Q: The target is an anti-sigma factor antagonist from Pseudonocardiaceae, with this sequence: MAEPMGQPSPILDINVTRTGDVLAVAVTGELDIDTVPEVRAAISSGLSDPTSALVLDLSEIGFFSSAGLSLLLETRGRVGTLAIVATQRAVLRPIQLTSIAPLLNVFGSVDGALASIPSVQGAGQPK

The starting design is a 91-residue minibinder: SPYAAIFALRLALVEEGLLPEGGKFDPEDELDRKFFKQLKKEAKDFEGEVKDLEEKGLITKENIGKIYQFALKQNLPLSPQEIVEAFYKEQ

Predicted structure:
Amino acid sequence: MAEPMGQPSPILDINVTRTGDVLAVAVTGELDIDTVPEVRAAISSGLSDPTSALVLDLSEIGFFSSAGLSLLLETRGRVGTLAIVATQRAVLRPIQLTSIAPLLNVFGSVDGALASIPSVQGAGQPK
Amino acid sequence: SPYAAIFALRLALVEEGLLPEGGKFDPEDELDRKFFKQLKKEAKDFEGEVKDLEEKGLITKENIGKIYQFALKQNLPLSPQEIVEAFYKEQ
């Protein structure tokens, strides 16, 4: 296997990319107490370089626990801008049930999330 | 989870019948059941502490919503006692 983007478990896959000072982390599988530490480690590793914004793509998450919500709150405090991509009920429902949506920037697509970050667009357009 | 105390306050808010924006727990929904099962498990160590604070009148039906929002804004891994103490210092 040539791709070194981390060794996925049967229920977790993490893809990390960077464009300038924007870090993008895409996670596939389930986010719970058993899997969140691996995602936290990937985020921490990416944040070792100067980072103004993180796009956390959860669009392929099939289950999202309160440990996942804790990761969002923790990560929000670690970057200047946190953009969350979430389309599935498995992620959106916990955010709704705990009323944390006002604390987050949630988008329906990676492109929408990137558009909200001025450094990616130059002359930014409001979301 | 370092934010388990926040989720214990969330459970207490639900038990008071104060519905969150965005929806009420649906016991017929598999995702809701699975999520709340994990939430209760993570909040277990703090449920007794929250109950005690309620019995002492420090958490009330009238202020639990404000305490919960305060806890979220703190963005720190505080216990329910610590959250309530900090909340009243801000009064």
């Amino acid at each position: 296997m040539a791709e070194p983007m981390g060794q996925p478990s049967p229920i977790l896959d993490i893809n990390v990319t960077r464009t300038g000072d924007v870090l993008a982390v895409a996670v596939t599988g389930e986010l719970d107490i058993d899997t969140v530490p691996e995602v936290r480690a990937a985020i921490s590793s990416g944040l070792s370089d100067p980072t103004s914004a993180l796009v956390l793509d959860l669009s392929e998450i099939g289950f999202f626990s309160s440990a996942g919500l804790s990761l969002l709150l923790e990560t929000r405090g670690r970057v200047g801008t946190l953009a969350i991509v979430a389309t599935q009920r498995a992620v959106l429902r916990p955010i709704q049930l705990t009323s944390i949506a006002p604390l987050l920037n949630v988008f329906g697509s990676v492109d929408g999330a990137l558009a909200s970050i001025p450094s990616v667009q130059g002359a930014g357009q409001p979301k | 989870s370092p934010y388990a105390a926040i989720f214990a306050l969330r459970l207490a808010l639900v038990e008071e019948g104060l519905l969150p924006e965005g929806g009420k727990f649906d016991p017929e929904d598999e995702l809701d059941r699975k999520f709340f099962k994990q939430l209760k498990k993570e909040a277990k160590d703090f449920e007794g502490e929250v109950k005690d604070l309620e019995e002492k009148g420090l958490i009330t039906k009238e202020n639990i919503g404000k305490i919960y929002q305060f806890a979220l804004k703190q963005n720190l891994p505080l216990s329910p006692q610590e959250i309530v103490e900090a909340f009243y210092k801000e009064q």

Where do they meet?

A: The site is mostly helical. It includes the target's hydrophobic Phe63, Leu69, Leu73 and Leu97, its small polar Ser65, Ser66, Ser70 and Thr98, and its positively charged Arg89 and Arg93. All structures and effects here are computational: a prediction, not an assay, decides each outcome. Each candidate is compared with the running best, initially the starting design, and only improvements carry forward.

Q: The binder's Tyr68, in helix 3, rests against target Thr98 and hydrogen-bonds to its backbone. Does Tyr68Glu reduce affinity for the target?

A: Yes, predicted affinity falls sharply. No reliable bound arrangement emerges, so the new contacts are unknown. Glutamate probably cannot replace the ring's reach and packing.

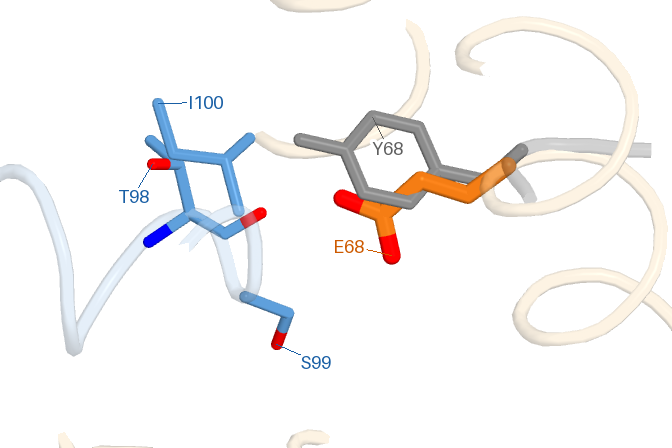
Tyr68Glu, with the old side chain gray, the new one orange, and target Thr98, Ser99 and Ile100 blue. Only one of the repeated predictions is pictured each time, with dashes for its possible hydrogen bonds; the description keeps to bonds found in a majority of the models.

Q: In helix 2, binder Asp32 forms salt bridges with target Arg89 and Arg93 and lies against the latter. Does Asp32Trp undermine what the running best does well?

A: Yes, it severely undermines predicted binding, and the binder's placement becomes uncertain. A bulky, neutral indole presumably cannot satisfy the two arginines.

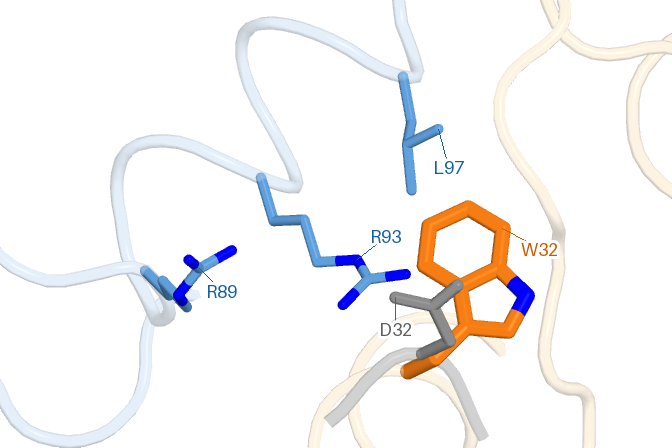
Asp32Trp beside target Arg89, Arg93 and Leu97.

Q: Is Asp32Gln, replacing the same arginine-bound aspartate, a gain or a loss for binding?

A: A large predicted loss, with no dependable pose. Glutamine can still hydrogen-bond, which suggests that polarity alone is insufficient here.

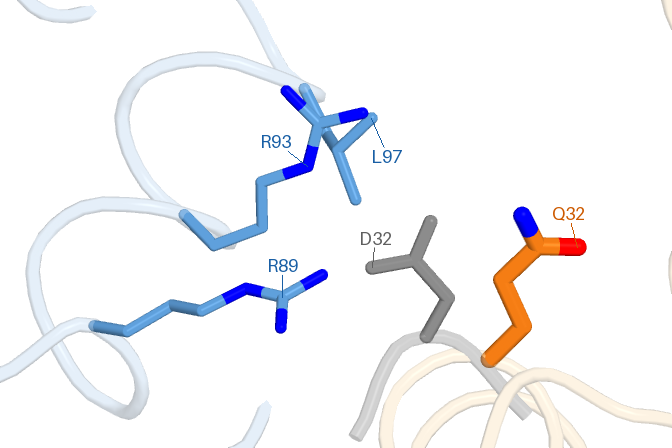
Asp32Gln with target Arg89, Arg93 and Leu97.

Q: Does Asp32Tyr, at that salt-bridging position, reduce affinity?

A: Yes, computed affinity drops steeply, and the complex is poorly defined. The likely cause is the missing charge, perhaps compounded by the ring's bulk.

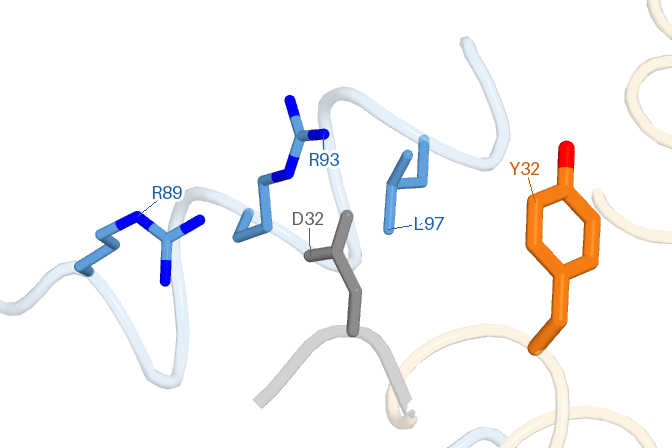
Asp32Tyr laid onto the earlier design's pose, with target Arg89, Arg93 and Leu97.

Q: Asp32Thr puts a small, branched residue by those arginines. Does it undermine the running best?

A: Yes, modelled binding weakens, though less drastically. Thr32 touches target Leu97 but forms neither salt bridge, and binder Gln38 loses contact with target Phe63. A compact neutral residue seems easier to accommodate than a larger one, yet no substitute for the acid.

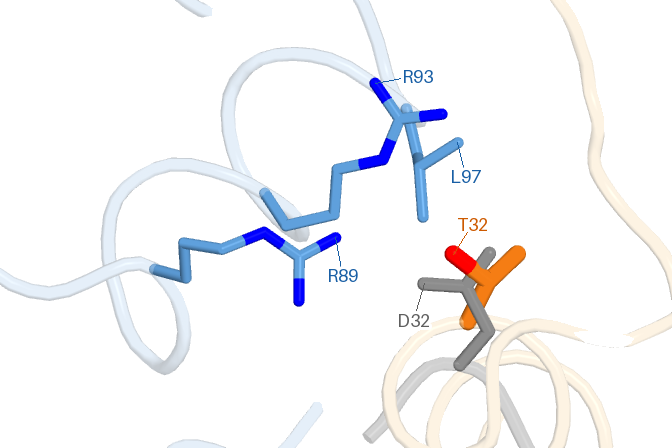
Asp32Thr near target Arg89, Arg93 and Leu97.

Q: Binder Glu42, in helix 2, hydrogen-bonds to target Ser66 and sits against it and Ala67. Is Glu42Asp a gain or a loss?

A: Neither; the prediction is a wash, so Glu42 stays. Aspartate keeps the Ser66 bond and contact, which may be enough. The Ala67 contact goes, as does packing of binder Phe7, Phe35 and Gln38 against target Thr98, Leu97 and Phe63, respectively.

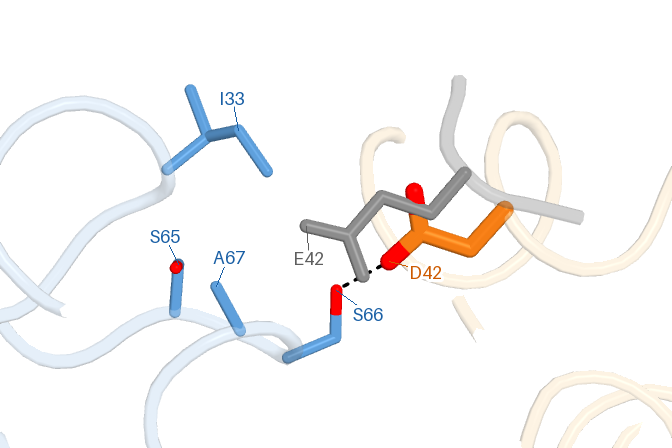
Glu42Asp with target Ile33, Ser65, Ser66 and Ala67.

Q: Asp29, in a binder loop, forms a salt bridge with target Arg89. Does Asp29Thr reduce affinity?

A: Yes, expected affinity decreases greatly, and the binder cannot be placed with confidence. Arg89 apparently needs this acidic partner even with binder Asp32 available.

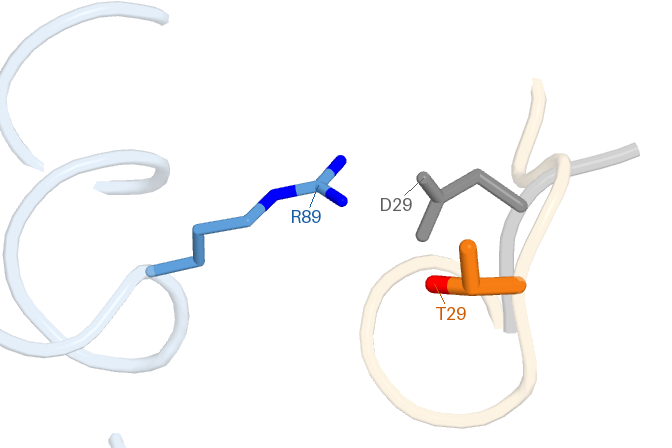
Asp29Thr beside target Arg89.

Q: Binder Leu31, in helix 2, leans on target Arg89 and Ala90. Does Leu31Arg undermine the running best?

A: Yes, predicted binding suffers badly, leaving no trustworthy pose. The edit trades a hydrophobic side chain for a positive one, which Arg89 plausibly repels.

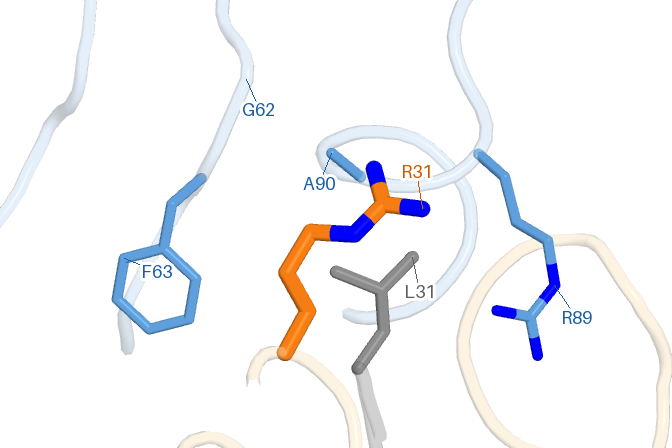
Leu31Arg laid onto the earlier design's pose, with target Gly62, Phe63, Arg89 and Ala90.

Q: Back at binder Tyr68, with its packing and backbone bond to target Thr98, is Tyr68Asp a gain or a loss?

A: A heavy computed loss, with the binding geometry unresolved. As with glutamate, an acid seems a poor replacement for a ring that both covers Thr98 and carries a hydroxyl to its backbone.

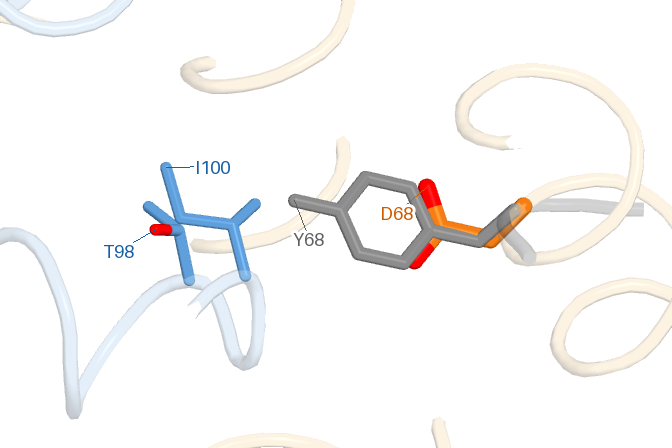
Tyr68Asp near target Thr98 and Ile100.

Q: Binder Phe35, in helix 2, nestles among target Ser65, Ser66, Leu69, Pro94, Leu97 and Thr98. Does Phe35Ser reduce affinity?

A: Yes, modelled affinity plunges, and no convincing complex forms. Small, polar serine probably leaves the hydrophobic middle of the site unfilled.

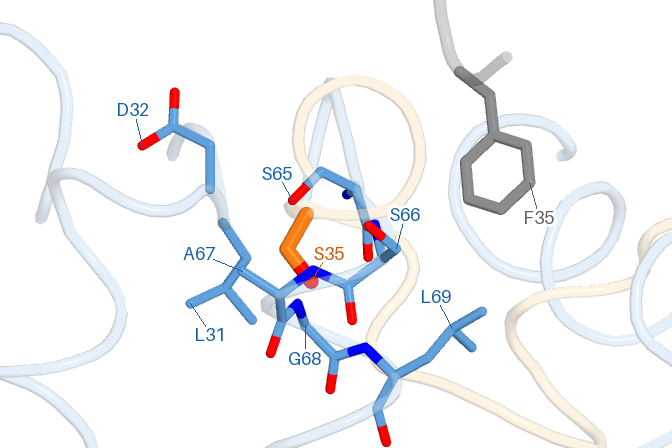
Phe35Ser laid onto the earlier design's pose, with the target's own Leu31, Asp32, Ser65, Ser66, Ala67, Gly68 and Leu69.

Q: Asp32Glu lengthens the binder side chain that pairs with target Arg89 and Arg93. Does it undermine the running best?

A: No, it is predicted to keep pace, so Asp32 stays. Glutamate retains both salt bridges and touches target Leu97, while binder Phe7 and Phe35 lose their respective contacts with target Thr98 and Leu97. Given the neutral replacements, charge appears to matter more than exact length.

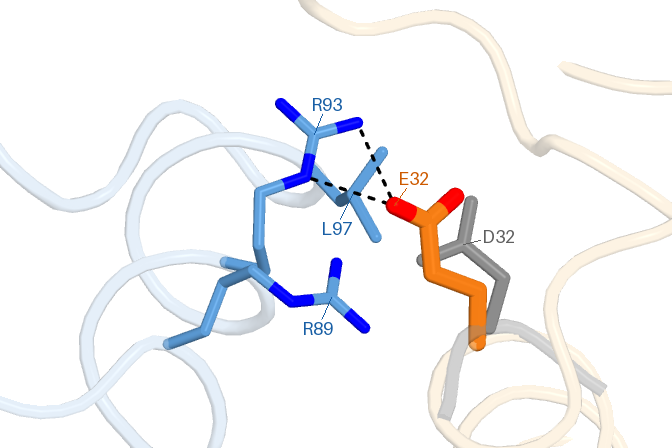
Asp32Glu with target Arg89, Arg93 and Leu97.

Q: In helix 1, binder Arg10 hydrogen-bonds to the backbone of target Leu97 and contacts Thr98. Is Arg10Tyr a gain or a loss?

A: A predicted gain, and this candidate becomes the running best. Tyrosine keeps the backbone bond and lies against both Leu97 and Thr98, although binder Phe7 loses its Thr98 contact. A neutral ring may suit this largely nonpolar patch better than a charged group.

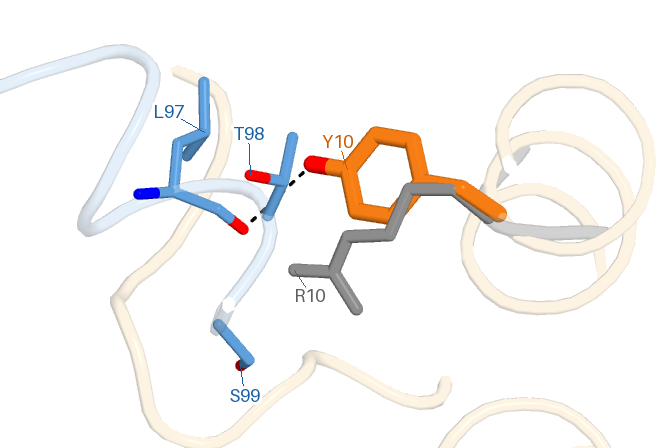
Arg10Tyr beside target Leu97, Thr98 and Ser99.

Q: Binder Ala43, in helix 2, has no consistent contact with the target. Does Ala43Asn reduce affinity?

A: No, predicted affinity increases, and the edit is kept. Asn43 hydrogen-bonds to target Ser66, which alanine's methyl cannot do, and that probably helps. Other contacts shift too: binder Phe7 gains target Leu73, Thr98 and Ile100, while binder Ser1, Glu21 and Leu39 lose their respective interactions with target Ser70, Ser99 and Ser66.

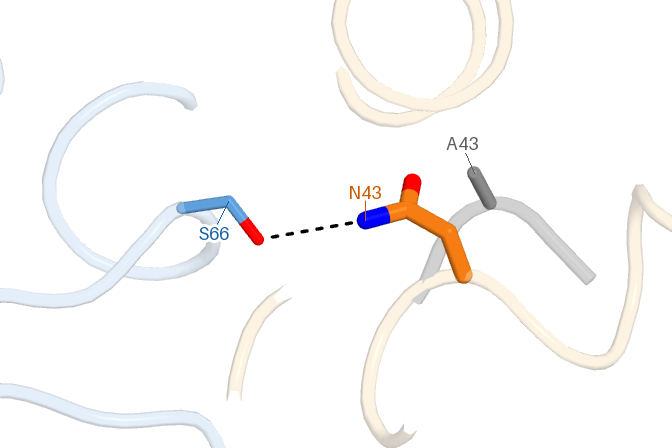
Ala43Asn beside target Ser66.

Q: Tyr68Asn puts a neutral amide where the binder's ring meets target Thr98 and its backbone. Does it undermine the running best?

A: Yes, computed binding is weaker. Asn68 makes no lasting contact with the target and is probably too short. The trouble with the acids here therefore seems to go beyond charge.

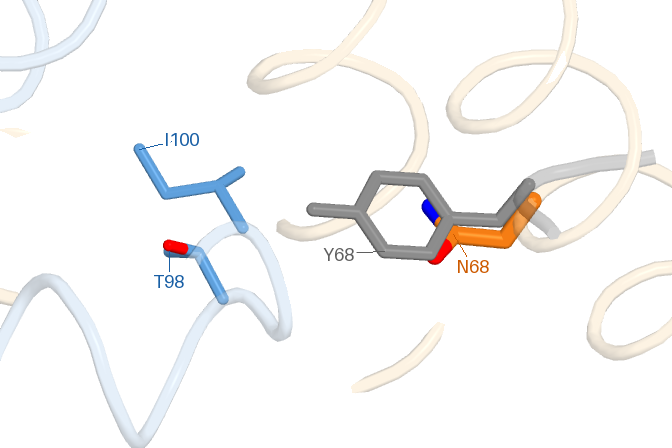
Tyr68Asn with target Thr98 and Ile100.

Q: Binder Tyr10 now covers target Leu97 and Thr98 and bonds to the Leu97 backbone. Is Tyr10Leu a gain or a loss?

A: Seemingly neither in the prediction, so Tyr10 remains. Leucine keeps only the Thr98 contact. Binder Ser1, Pro20 and Glu21 pick up target Ser70, Thr98 and Ser99, respectively, while binder Tyr3 loses Ser70 and Phe7 loses Thr98. Uncharged packing may matter more than the backbone bond, though these shifts could also compensate.

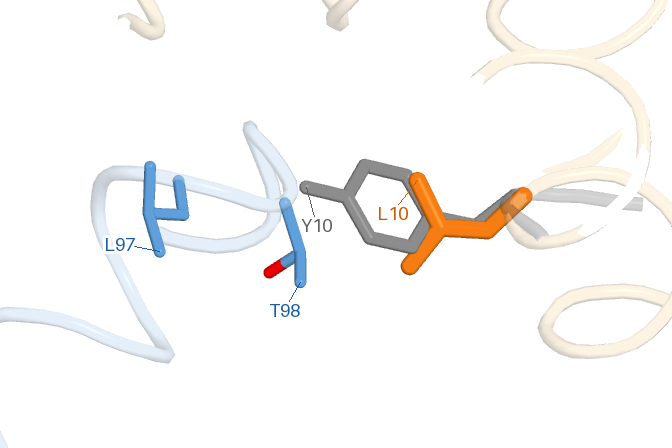
Tyr10Leu near target Leu97 and Thr98.

Q: Pro20, in a binder loop, only grazes target Leu97 and Ser99. Does Pro20Leu reduce affinity?

A: No, modelled affinity seems steady, and Pro20 stays. Leucine reaches target Thr98, but further packing on an already well-covered residue apparently adds little.

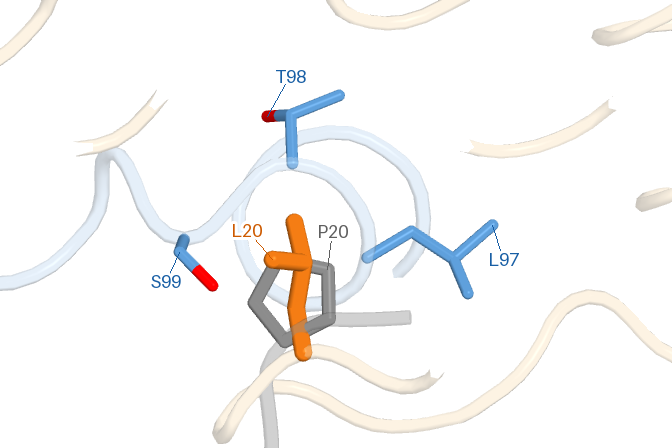
Pro20Leu with target Leu97, Thr98 and Ser99.

Q: Binder Ala4, in helix 1, just brushes target Ser70. Does Ala4Gln undermine what the running best does well?

A: No, it is predicted to build on it, and the edit carries forward. Gln4 hydrogen-bonds to target Ser66 and Ser70 and rests against Ser66, while binder Ser1 gains a bond to target Glu74. The longer amide side chain seems well suited to reaching both hydroxyls.

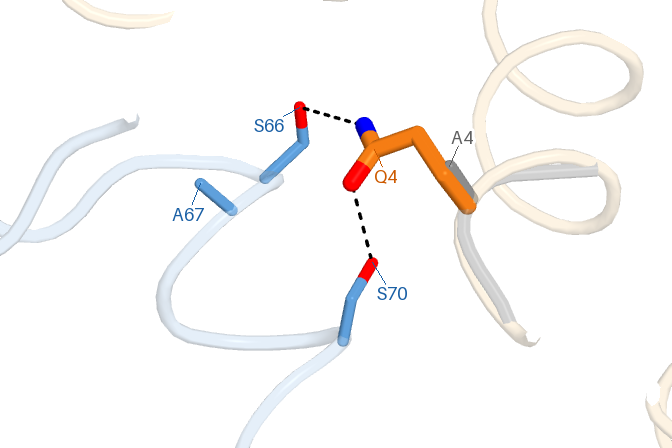
Ala4Gln beside target Ser66, Ala67 and Ser70.

Q: In the running best, binder Glu42 hydrogen-bonds to the backbones of target Ile33, Ser66 and Ala67 and the side chains of Ser65 and Ser66, and touches Ile33 and Ala67. Is Glu42Phe a gain or a loss?

A: A large predicted loss. The ring meets target Ser66, Ala67 and Ser70 but makes none of those bonds, and binder Gln4 and Ser1 lose theirs too. Since aspartate is tolerated in the starting design, this spot probably needs a hydrogen-bond acceptor.

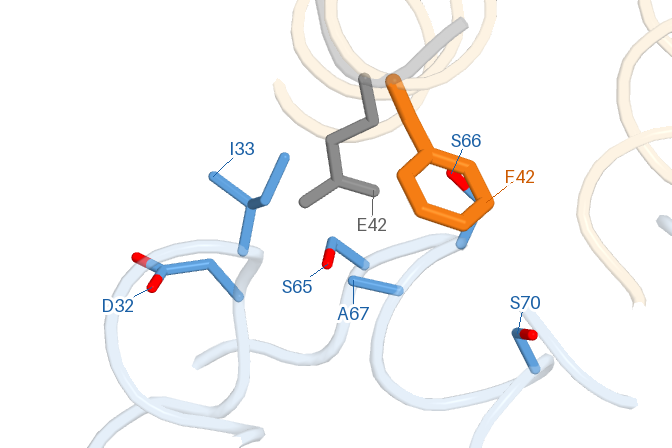
Glu42Phe with the target's Asp32, Ile33, Ser65, Ser66, Ala67 and Ser70.

Q: Binder Ile6, in helix 1, makes only glancing contact with target Leu73. Does Ile6Phe reduce affinity?

A: Yes, expected affinity decreases. Phe6 settles against Leu73, but binder Gln4 loses its bonds to target Ser66 and Ser70. The larger ring may nudge the helix, costing more than the new packing returns.

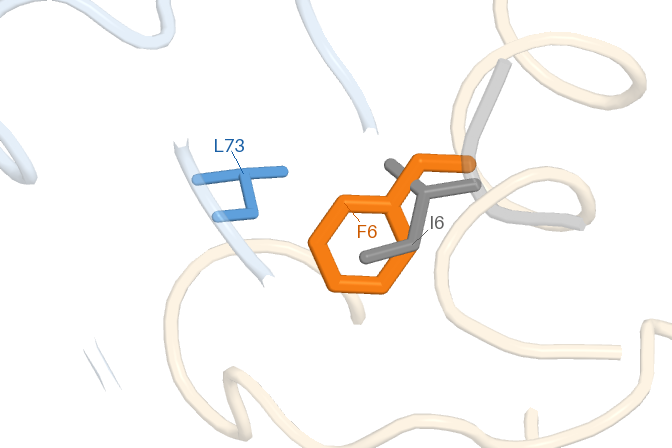
Ile6Phe beside target Leu73.

Q: Which candidate ranks best overall?

A: Ala4Gln/Arg10Tyr/Ala43Asn, which has a confidently modelled interface and is predicted to bind far better than the start: SPYQAIFALYLALVEEGLLPEGGKFDPEDELDRKFFKQLKKENKDFEGEVKDLEEKGLITKENIGKIYQFALKQNLPLSPQEIVEAFYKEQ

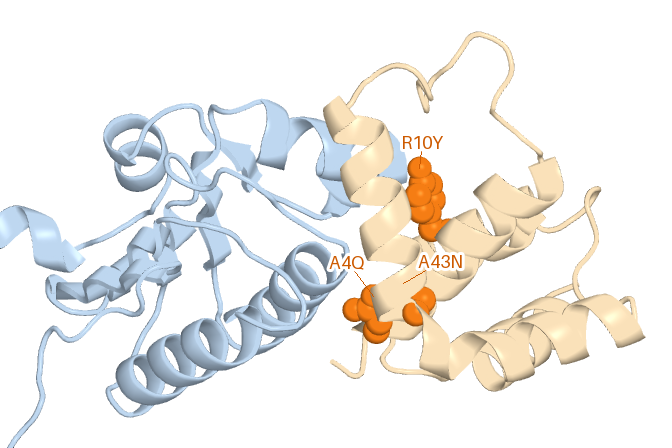
The whole final complex, with the target pale blue, the binder pale orange and the Ala4Gln/Arg10Tyr/Ala43Asn side chains as orange spheres.

Q: What does this target want from a binder?

A: At the target's Arg89 and Arg93, the predictions favor acids: binder Asp29, and aspartate or glutamate at 32, with hydrophobic Leu31 between them. Around target Leu69, Pro94, Leu97 and Thr98, they favor large uncharged side chains: binder Phe35, Tyr68, and tyrosine or leucine at 10. At the target's serines, they favor hydrogen-bonding partners: binder Gln4, Asn43 and an acid at 42.

They disfavor neutral replacements at binder positions 29 and 32, arginine at 31, and smaller polar residues in place of the rings at 35 and 68. They also disfavor phenylalanine at 6 or 42, where new packing comes at the expense of hydrogen bonds to the target's serines.